Nanobody variants against a bacterial 4-carboxymuconolactone decarboxylase

Target, bacterial 4-carboxymuconolactone decarboxylase: MTDKDLYERGMTVRRSVLGDAHVDRSLERATGFDADFQEFITKTAWGQIWTRPGLDIRTRSMLTIAMLAALGKDGELKLHIRATRNTGVTRDEVKEILMQAAVYAGIPAANHAIALARAVYAEMDEEDTKQQSTSRG

Starting nanobody, numbered sequentially along the chain: EVQLVESGGGQVETGGSLRLSCQASGSTSSIILMAWFRQRPGKEREFVATILVKGGYKTYGSSVKGRFTISRDNAKSTVYLQMNSLKPEDTAVYYCYAVLRGDDSWGQGTQVTVSS

A model of the two together, with the target as the first chain:
Amino acid sequence: MTDKDLYERGMTVRRSVLGDAHVDRSLERATGFDADFQEFITKTAWGQIWTRPGLDIRTRSMLTIAMLAALGKDGELKLHIRATRNTGVTRDEVKEILMQAAVYAGIPAANHAIALARAVYAEMDEEDTKQQSTSRG
Amino acid sequence: EVQLVESGGGQVETGGSLRLSCQASGSTSSIILMAWFRQRPGKEREFVATILVKGGYKTYGSSVKGRFTISRDNAKSTVYLQMNSLKPEDTAVYYCYAVLRGDDSWGQGTQVTVSS
């Protein structure tokens, strides 16, 4: 597999999980300082780890949310909560993941992550209502 | 191993429609997602659309969003690209692409030509 082929695989998976709008914005914001890092993430995380046969995309999505909540990575956590629409992790399952994190990573971290999840869900619901109104109109 | 065979290409006038098909064969249970790419004359290959096999989530390139629709057969070995409101700029070789667990596969391509 060539390096270009690995990048294309990774970008395809990345867009499928995170959504095109997010990926396009990340690429537009990239500068010479971080372009190599964005390429590295695309190849290694999305092209290699997310495509390994041992766990499906849904399970990887759940693990990622748990780790980001435990580590307090707010921006990435919000992104991956939103990505659950694509990966097939339900809101009830996100709740269960964060309940698990309360036991093993601490109640303050889980409480913060729950607040972030509520905010993301409110944004998604607002977006869905706007899209429905636009389609009718 | 997975083999991908595209069909449904051809010539159509501006504003017309075409439906591309991609038949997958071999170890198809290993497919994570299927996608369409295209290569326009003198251009690099570019992303058109994807569909996740589980869950069915679809994504689209900005130049085709709203005009093209990717879908997958319930019998599960075929992905489609419905192309509406075609423009001369859509003239390209369209490639089927599949990401497998630990691998990927490309089709041979099918030509789409949109005349003025």

All structures and outcomes below are computational predictions, and the real proteins may behave differently.

1. The first variant combines I32T in CDR1 with Y57K in CDR2, and it underperforms the starting design in silico. Originally, the binder's I32 rests against target T51 and I57, while its Y57 lies on target S16 and N86. The variant cannot be placed reliably on the target, so its contacts are unknown. Both edits trade nonpolar surface for something more polar, which may weaken the packing at either site.

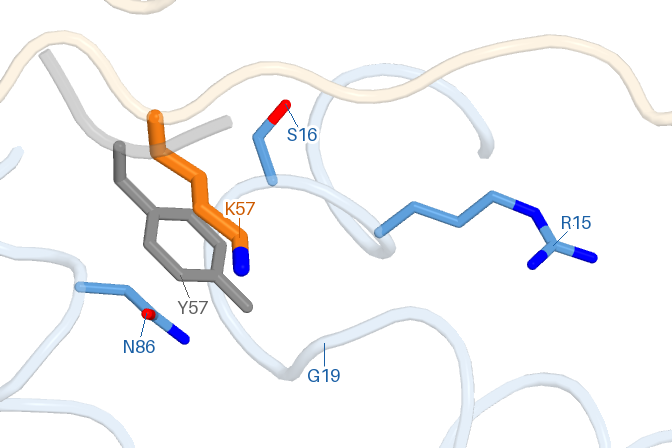
Y57K near target R15, S16, G19 and N86, with the old side chain in gray, the new one in orange and target residues in blue. Here and below, any dashes link polar atoms that lie close in one sampled model; the discussion ignores those that don't recur across predictions.

2. With T50H and T59R, both in CDR2, predicted affinity falls. In the starting design, T50 forms a hydrogen bond with target S16, and T59 sits against target D20. An arginine beside an aspartate sounds attractive, but the model finds no dependable binding mode here. Two compact side chains have become bulky ones, so crowding is a possible cause.

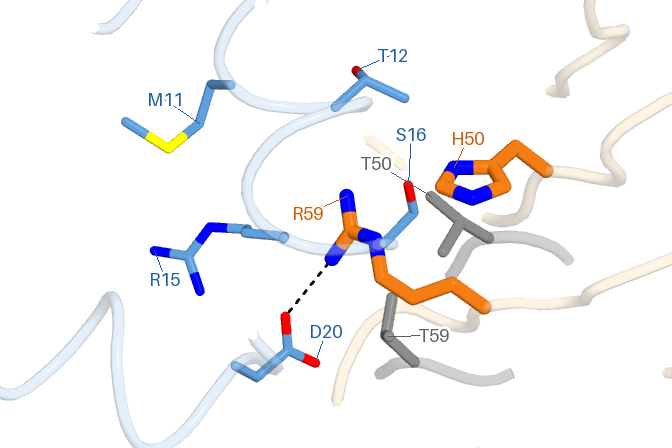
T59R and T50H with target M11, T12, R15, S16 and D20.

3. The CDR3 pair L100A and D104N is predicted to destabilize the complex. The binder's L100 only grazes target T51, whereas its D104 makes a salt bridge with target R9. Asparagine keeps the shape of aspartate but lacks the charge for that bridge. This is a plausible cost, although the variant's placement is too uncertain to confirm it, and shortening L100 could also matter.

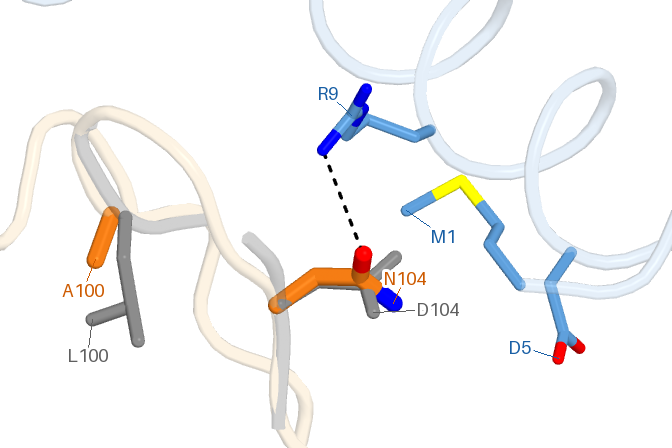
D104N and L100A with target M1, D5 and R9.

4. Next come L33I in CDR1 and D103G in CDR3, and predicted binding is greatly improved. L33 packs against T12 and V13 on a target helix, and I33 keeps both while also reaching S16. Binder position 103 has little contact with target R9 before or after. Elsewhere, the binder's Y57 picks up target G19, T59 picks up R15 and V99 picks up T12, while I32 leaves target T51. Isoleucine's branch near the backbone may fit the helix more snugly, and glycine may let CDR3 turn more easily. Their shares cannot be separated, and both carry forward in what is now the best design so far.

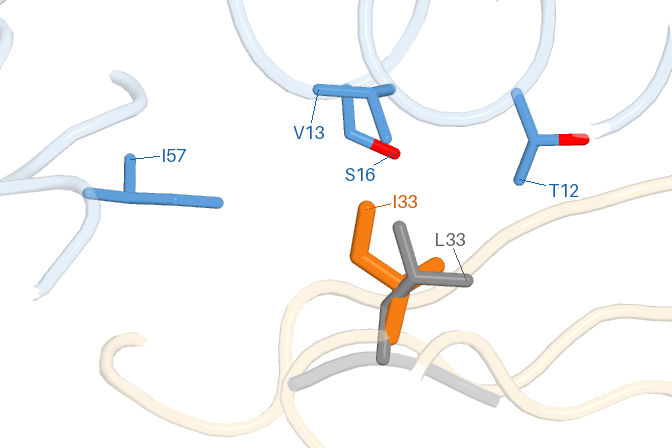
L33I with target T12, V13, S16 and I57.

5. L100M together with G103K, both in CDR3, is predicted to be strongly damaging. Like the residues they replace, M100 and K103 only brush target T51 and R9, respectively. Nearby, the binder's V99 loses its packing against target V13. The loop may have shifted, and a lysine near an arginine is an unpromising match, but these small contact changes do not explain so large a drop.

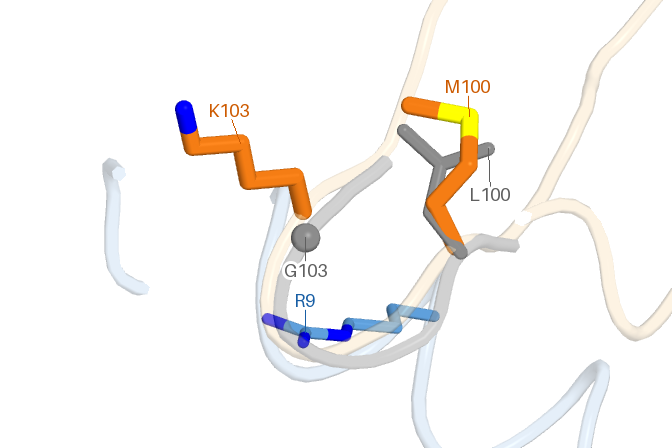
L100M and G103K with target R9.

6. A variant carrying Y57F in CDR2 and R101N in CDR3 outperforms the best design so far in silico. F57 covers the same target residues as the tyrosine, S16, G19 and N86, suggesting that the ring does the work and the hydroxyl is dispensable. R101 has a hydrogen bond to the backbone of target P53 and packs against P53 and D56, while N101 retains only the P53 packing. The contacts therefore give no clear reason for the gain. Both edits are kept.

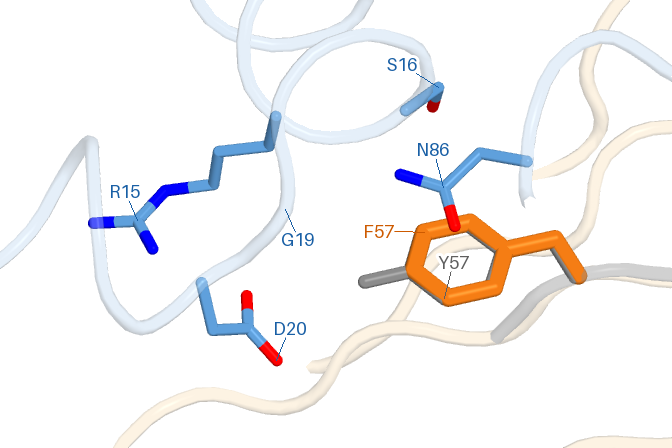
Y57F with target R15, S16, G19, D20 and N86.

7. Predicted affinity falls sharply when CDR3 takes L100F and G103P. Binder position 100 exchanges its light touch on target T51 for a backbone hydrogen bond with R9, and G102 also gains one with R9. P103 has no lasting target contact. Meanwhile, the framework loses the salt bridges from E44 to target K4 and from R45 to target D5, and F57 comes off target S16. A rigid proline and a large ring may reshape the loop enough to tilt the whole nanobody.

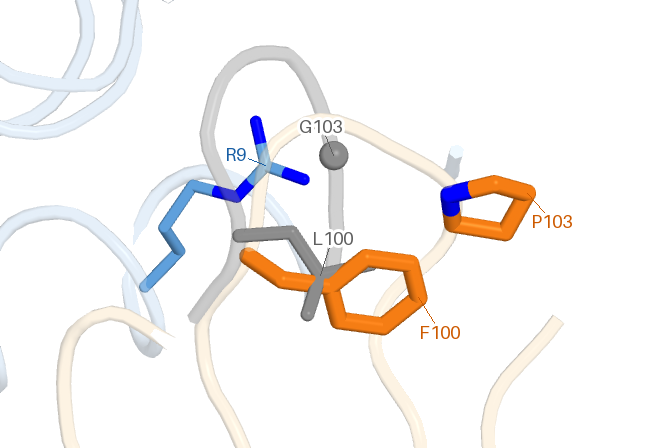
L100F and G103P with target R9.

8. With L100T and D104W in CDR3, predicted binding is reduced. W104 spreads over target M1, D5 and R9, replacing the aspartate's salt bridge with R9. The binder's T100, Y97 and N101 all gain hydrogen bonds with target R9, and N101 adds one to the backbone of target T51. However, G102 loses its backbone pairing with T51, V99 leaves target V13, and R45 loses its bridge to target D5. The new contacts apparently do not make up for the original charge pairs and loop arrangement.

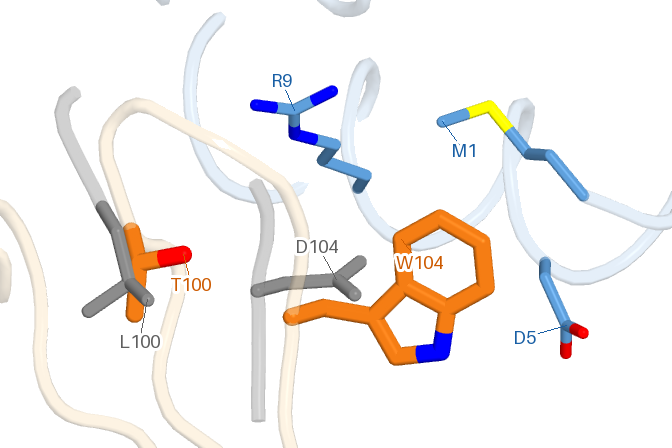
D104W and L100T with target M1, D5 and R9.

9. F57H in CDR2 and Y97F in CDR3 together underperform the best design so far in silico. H57 still packs against target S16 and N86 and adds a hydrogen bond to N86, but it no longer covers G19. F97 lies against target R9 and T12 just as the tyrosine does. That makes the smaller, more polar ring at 57 the likelier cause. Glycine has no side chain, so target G19 probably offers a flat patch that suits a broader ring.

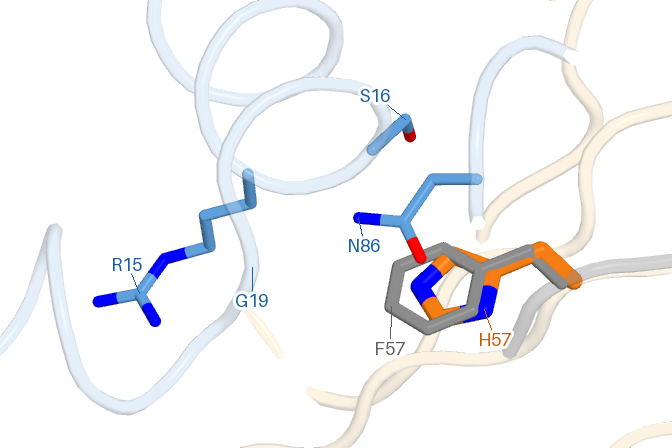
F57H with target R15, S16, G19 and N86.

10. The combination of F57L in CDR2 and G103E in CDR3 is predicted to destabilize the complex substantially. Leucine keeps only target N86, giving up S16 and G19, so being hydrophobic seems insufficient at this position. E103 remains at the fringe of target R9 without forming a salt bridge. The binder's V99 also loses target R9 and T12, and its E44 loses the bridge to target K4. Either edit could contribute.

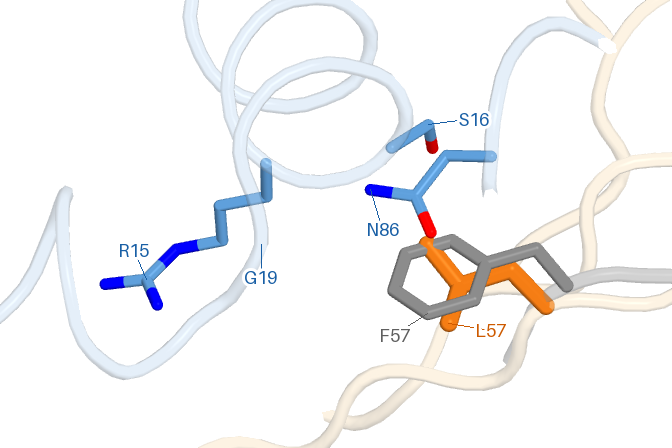
F57L with target R15, S16, G19 and N86.

11. Two conservative edits, T59S in CDR2 and D104E in CDR3, bring a large fall in predicted affinity. S59 forms a hydrogen bond with target D20 in place of threonine's packing. E104 keeps the salt bridge to target R9, but the longer side chain also brings its negative charge close to target D5. Repulsion there and the missing methyl group at 59 are both reasonable explanations. Keeping a charge does not guarantee that it lands in the same place.

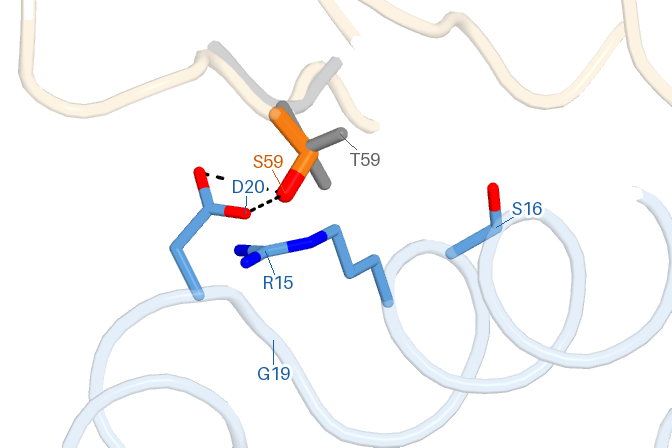
T59S with target R15, S16, G19 and D20.

12. For A35N in CDR1 with F57R in CDR2, predicted binding is much reduced. The binder's A35 just reaches target T12, and F57 covers target S16, G19 and N86. The model cannot settle on a position for this variant. Asparagine may be too large or polar for the alanine's space, and arginine replaces a flat nonpolar ring with a flexible charged chain near target R15.

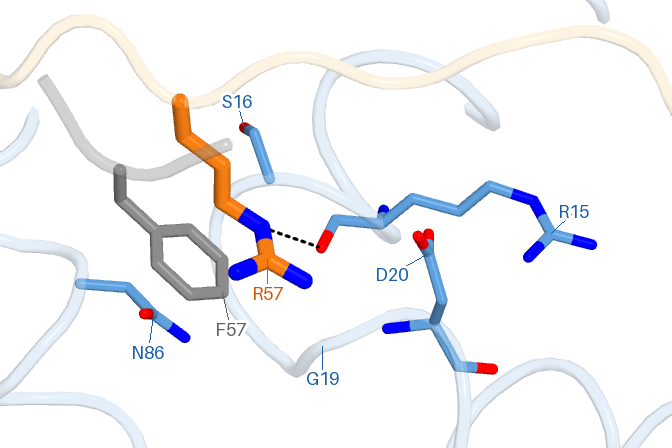
F57R with target R15, S16, G19, D20 and N86.

13. Making both F57E and T59E in CDR2 is predicted to be very damaging. E57 moves off target S16 and G19 and lies against R85 and N86. E59 packs against target G19 and D20 and forms hydrogen bonds with N86 and the D20 backbone, but its charge sits close to that of D20. The binder's F47 and L52 gain packing on target D20 and N86, respectively, while I33 loses target T12. The missing ring and the repulsion probably outweigh these additions.

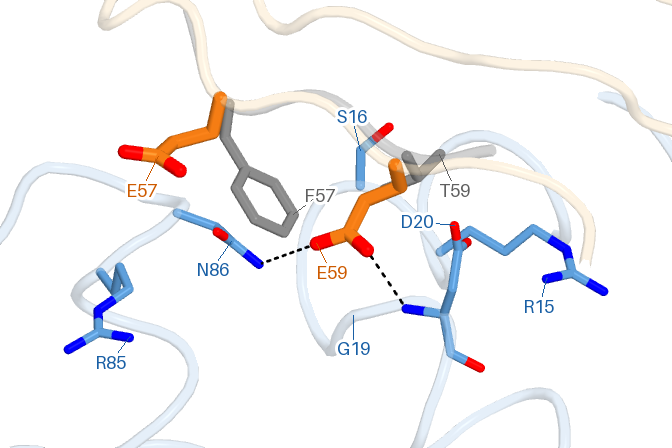
T59E and F57E with target R15, S16, G19, D20, R85 and N86.

14. The CDR1 variant with I32R and I33V underperforms badly in silico. In the best design so far, I32 contacts target I57, and I33 spans target T12, V13 and S16. No trustworthy complex emerges after the edits. Arginine would put a charge against a hydrophobic partner, and valine might be too short to fill the space along the helix.

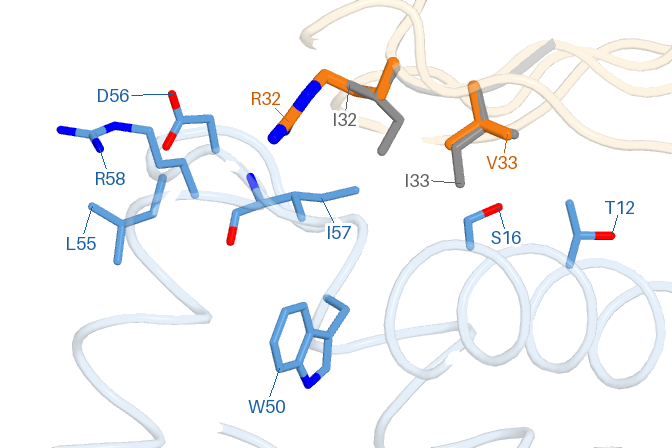
I32R and I33V laid onto the earlier design's pose, with target T12, S16, W50, L55, D56, I57 and R58.

15. F57Y in CDR2 and N101Y in CDR3 are predicted to be tolerated, with essentially no net change. Y57 covers target S16, G19 and N86 as phenylalanine does. Y101 keeps target P53 and extends to D56, while the binder's E44 loses its bridge to target K4. Either six-membered ring seems acceptable at 57, and extra reach at 101 brings no evident benefit. The best design so far keeps F57 and N101.

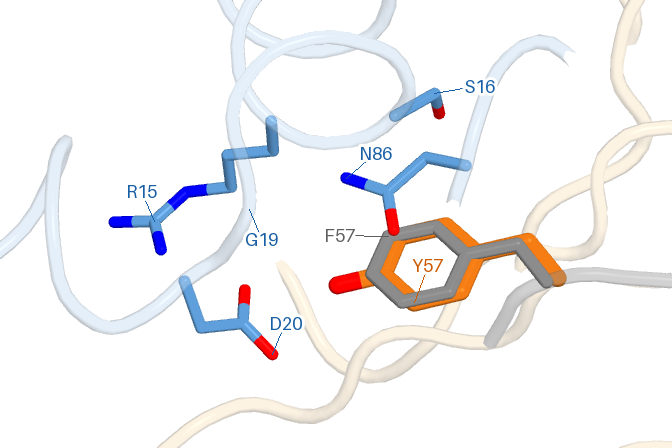
F57Y with target R15, S16, G19, D20 and N86.

16. Pairing F57D in CDR2 with G103E in CDR3 makes predicted affinity fall steeply. The variant has no reliable modelled position, so only the old contacts are available: F57 on target S16, G19 and N86, and G103 at the edge of target R9. A short, charged aspartate is unlikely to replace the ring's packing. G103E also appears in variant 10 and may share the blame.

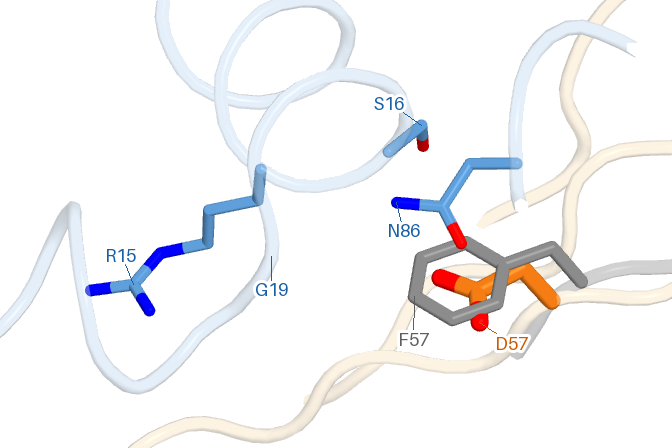
F57D with target R15, S16, G19 and N86.

17. G55T in CDR2 with Y97F in CDR3 is predicted to be advantageous. Where the glycine has no persistent contact, T55 forms a hydrogen bond with the backbone of target N86 and packs against T87. F97 preserves the packing on target R9 and T12. The framework's W106 gains contact with target E8, while the binder's K54 loses its salt bridge with target D56. Threonine's new foothold is the most visible explanation, though neither edit is tested alone. Both join the best design so far.

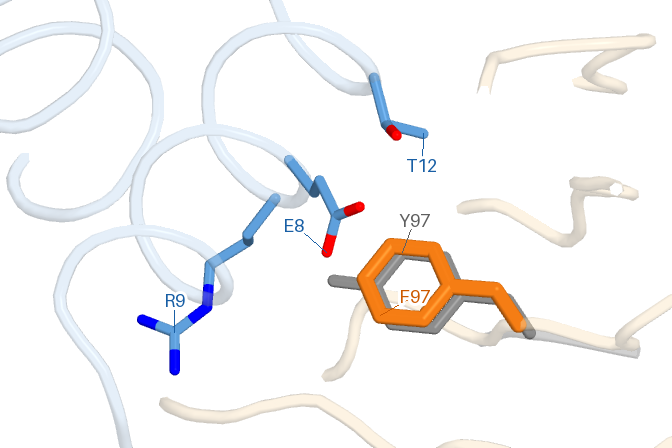
Y97F with target E8, R9 and T12.

18. T59R in CDR2 and G103T in CDR3 are predicted to destabilize the complex severely. T59 packs against target R15 and D20. R59 does form a salt bridge with D20 and packs on R15 and S16, but it also places its positive charge beside R15. The binder's I33 and T50 both lose their contacts with target S16, and F47 loses target R15. T103, like the glycine, hardly meets target R9. The long arginine probably disturbs more than its salt bridge repays, though the loss of glycine may contribute too.

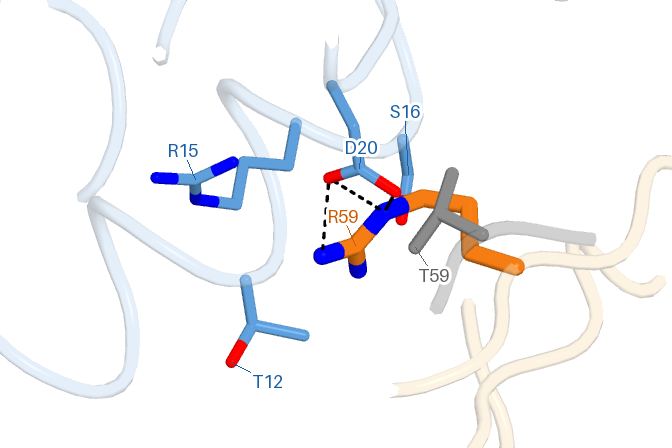
T59R with target T12, R15, S16 and D20.

The best design overall is variant 17, which carries L33I, G55T, Y57F, Y97F, R101N and D103G. It far outperforms the starting nanobody in silico, and its interface is modelled with confidence.

Final sequence: EVQLVESGGGQVETGGSLRLSCQASGSTSSIIIMAWFRQRPGKEREFVATILVKTGFKTYGSSVKGRFTISRDNAKSTVYLQMNSLKPEDTAVYYCFAVLNGGDSWGQGTQVTVSS

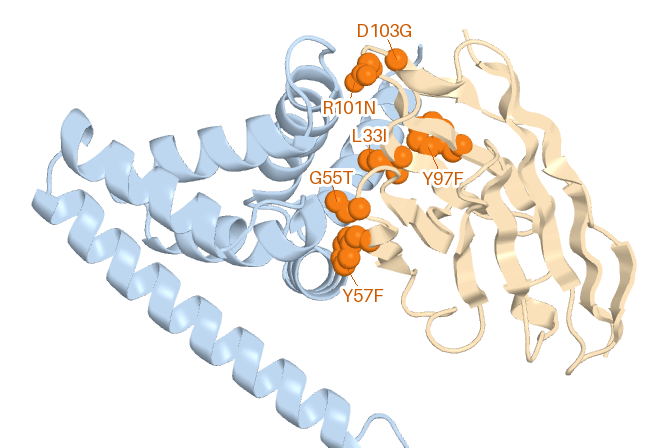
The final complex, with the target in pale blue, the binder in pale orange and side chains that differ from the start as orange spheres.

The predictions favor a binder that packs closely along the target helix bearing R9, T12, V13, R15 and S16. The binder's I33, F47, F97 and V99 supply hydrophobic surface there, and T50 adds a hydrogen bond to target S16. Binder position 57 does best with phenylalanine or tyrosine across target S16, G19 and N86. Threonine suits position 55, beside target N86 and T87, and position 59, between the opposite charges of target R15 and D20. Isoleucine at binder position 32 matches the hydrophobic target I57.

The favored charge pairs join binder D104 to target R9, E44 to K4, R45 to D5 and E8, and K65 to D20. In CDR3, the predictions prefer keeping L100 and G103 despite their minimal target contact, perhaps because they help position V99 and the backbone bond from G102 to target T51.

Since every variant changes two residues, the cautions for single positions are inferences. The predictions argue against charged or smaller side chains at binder position 57, long charged ones at 59, replacing D104, and accepting a new hydrogen bond or salt bridge at the cost of established packing.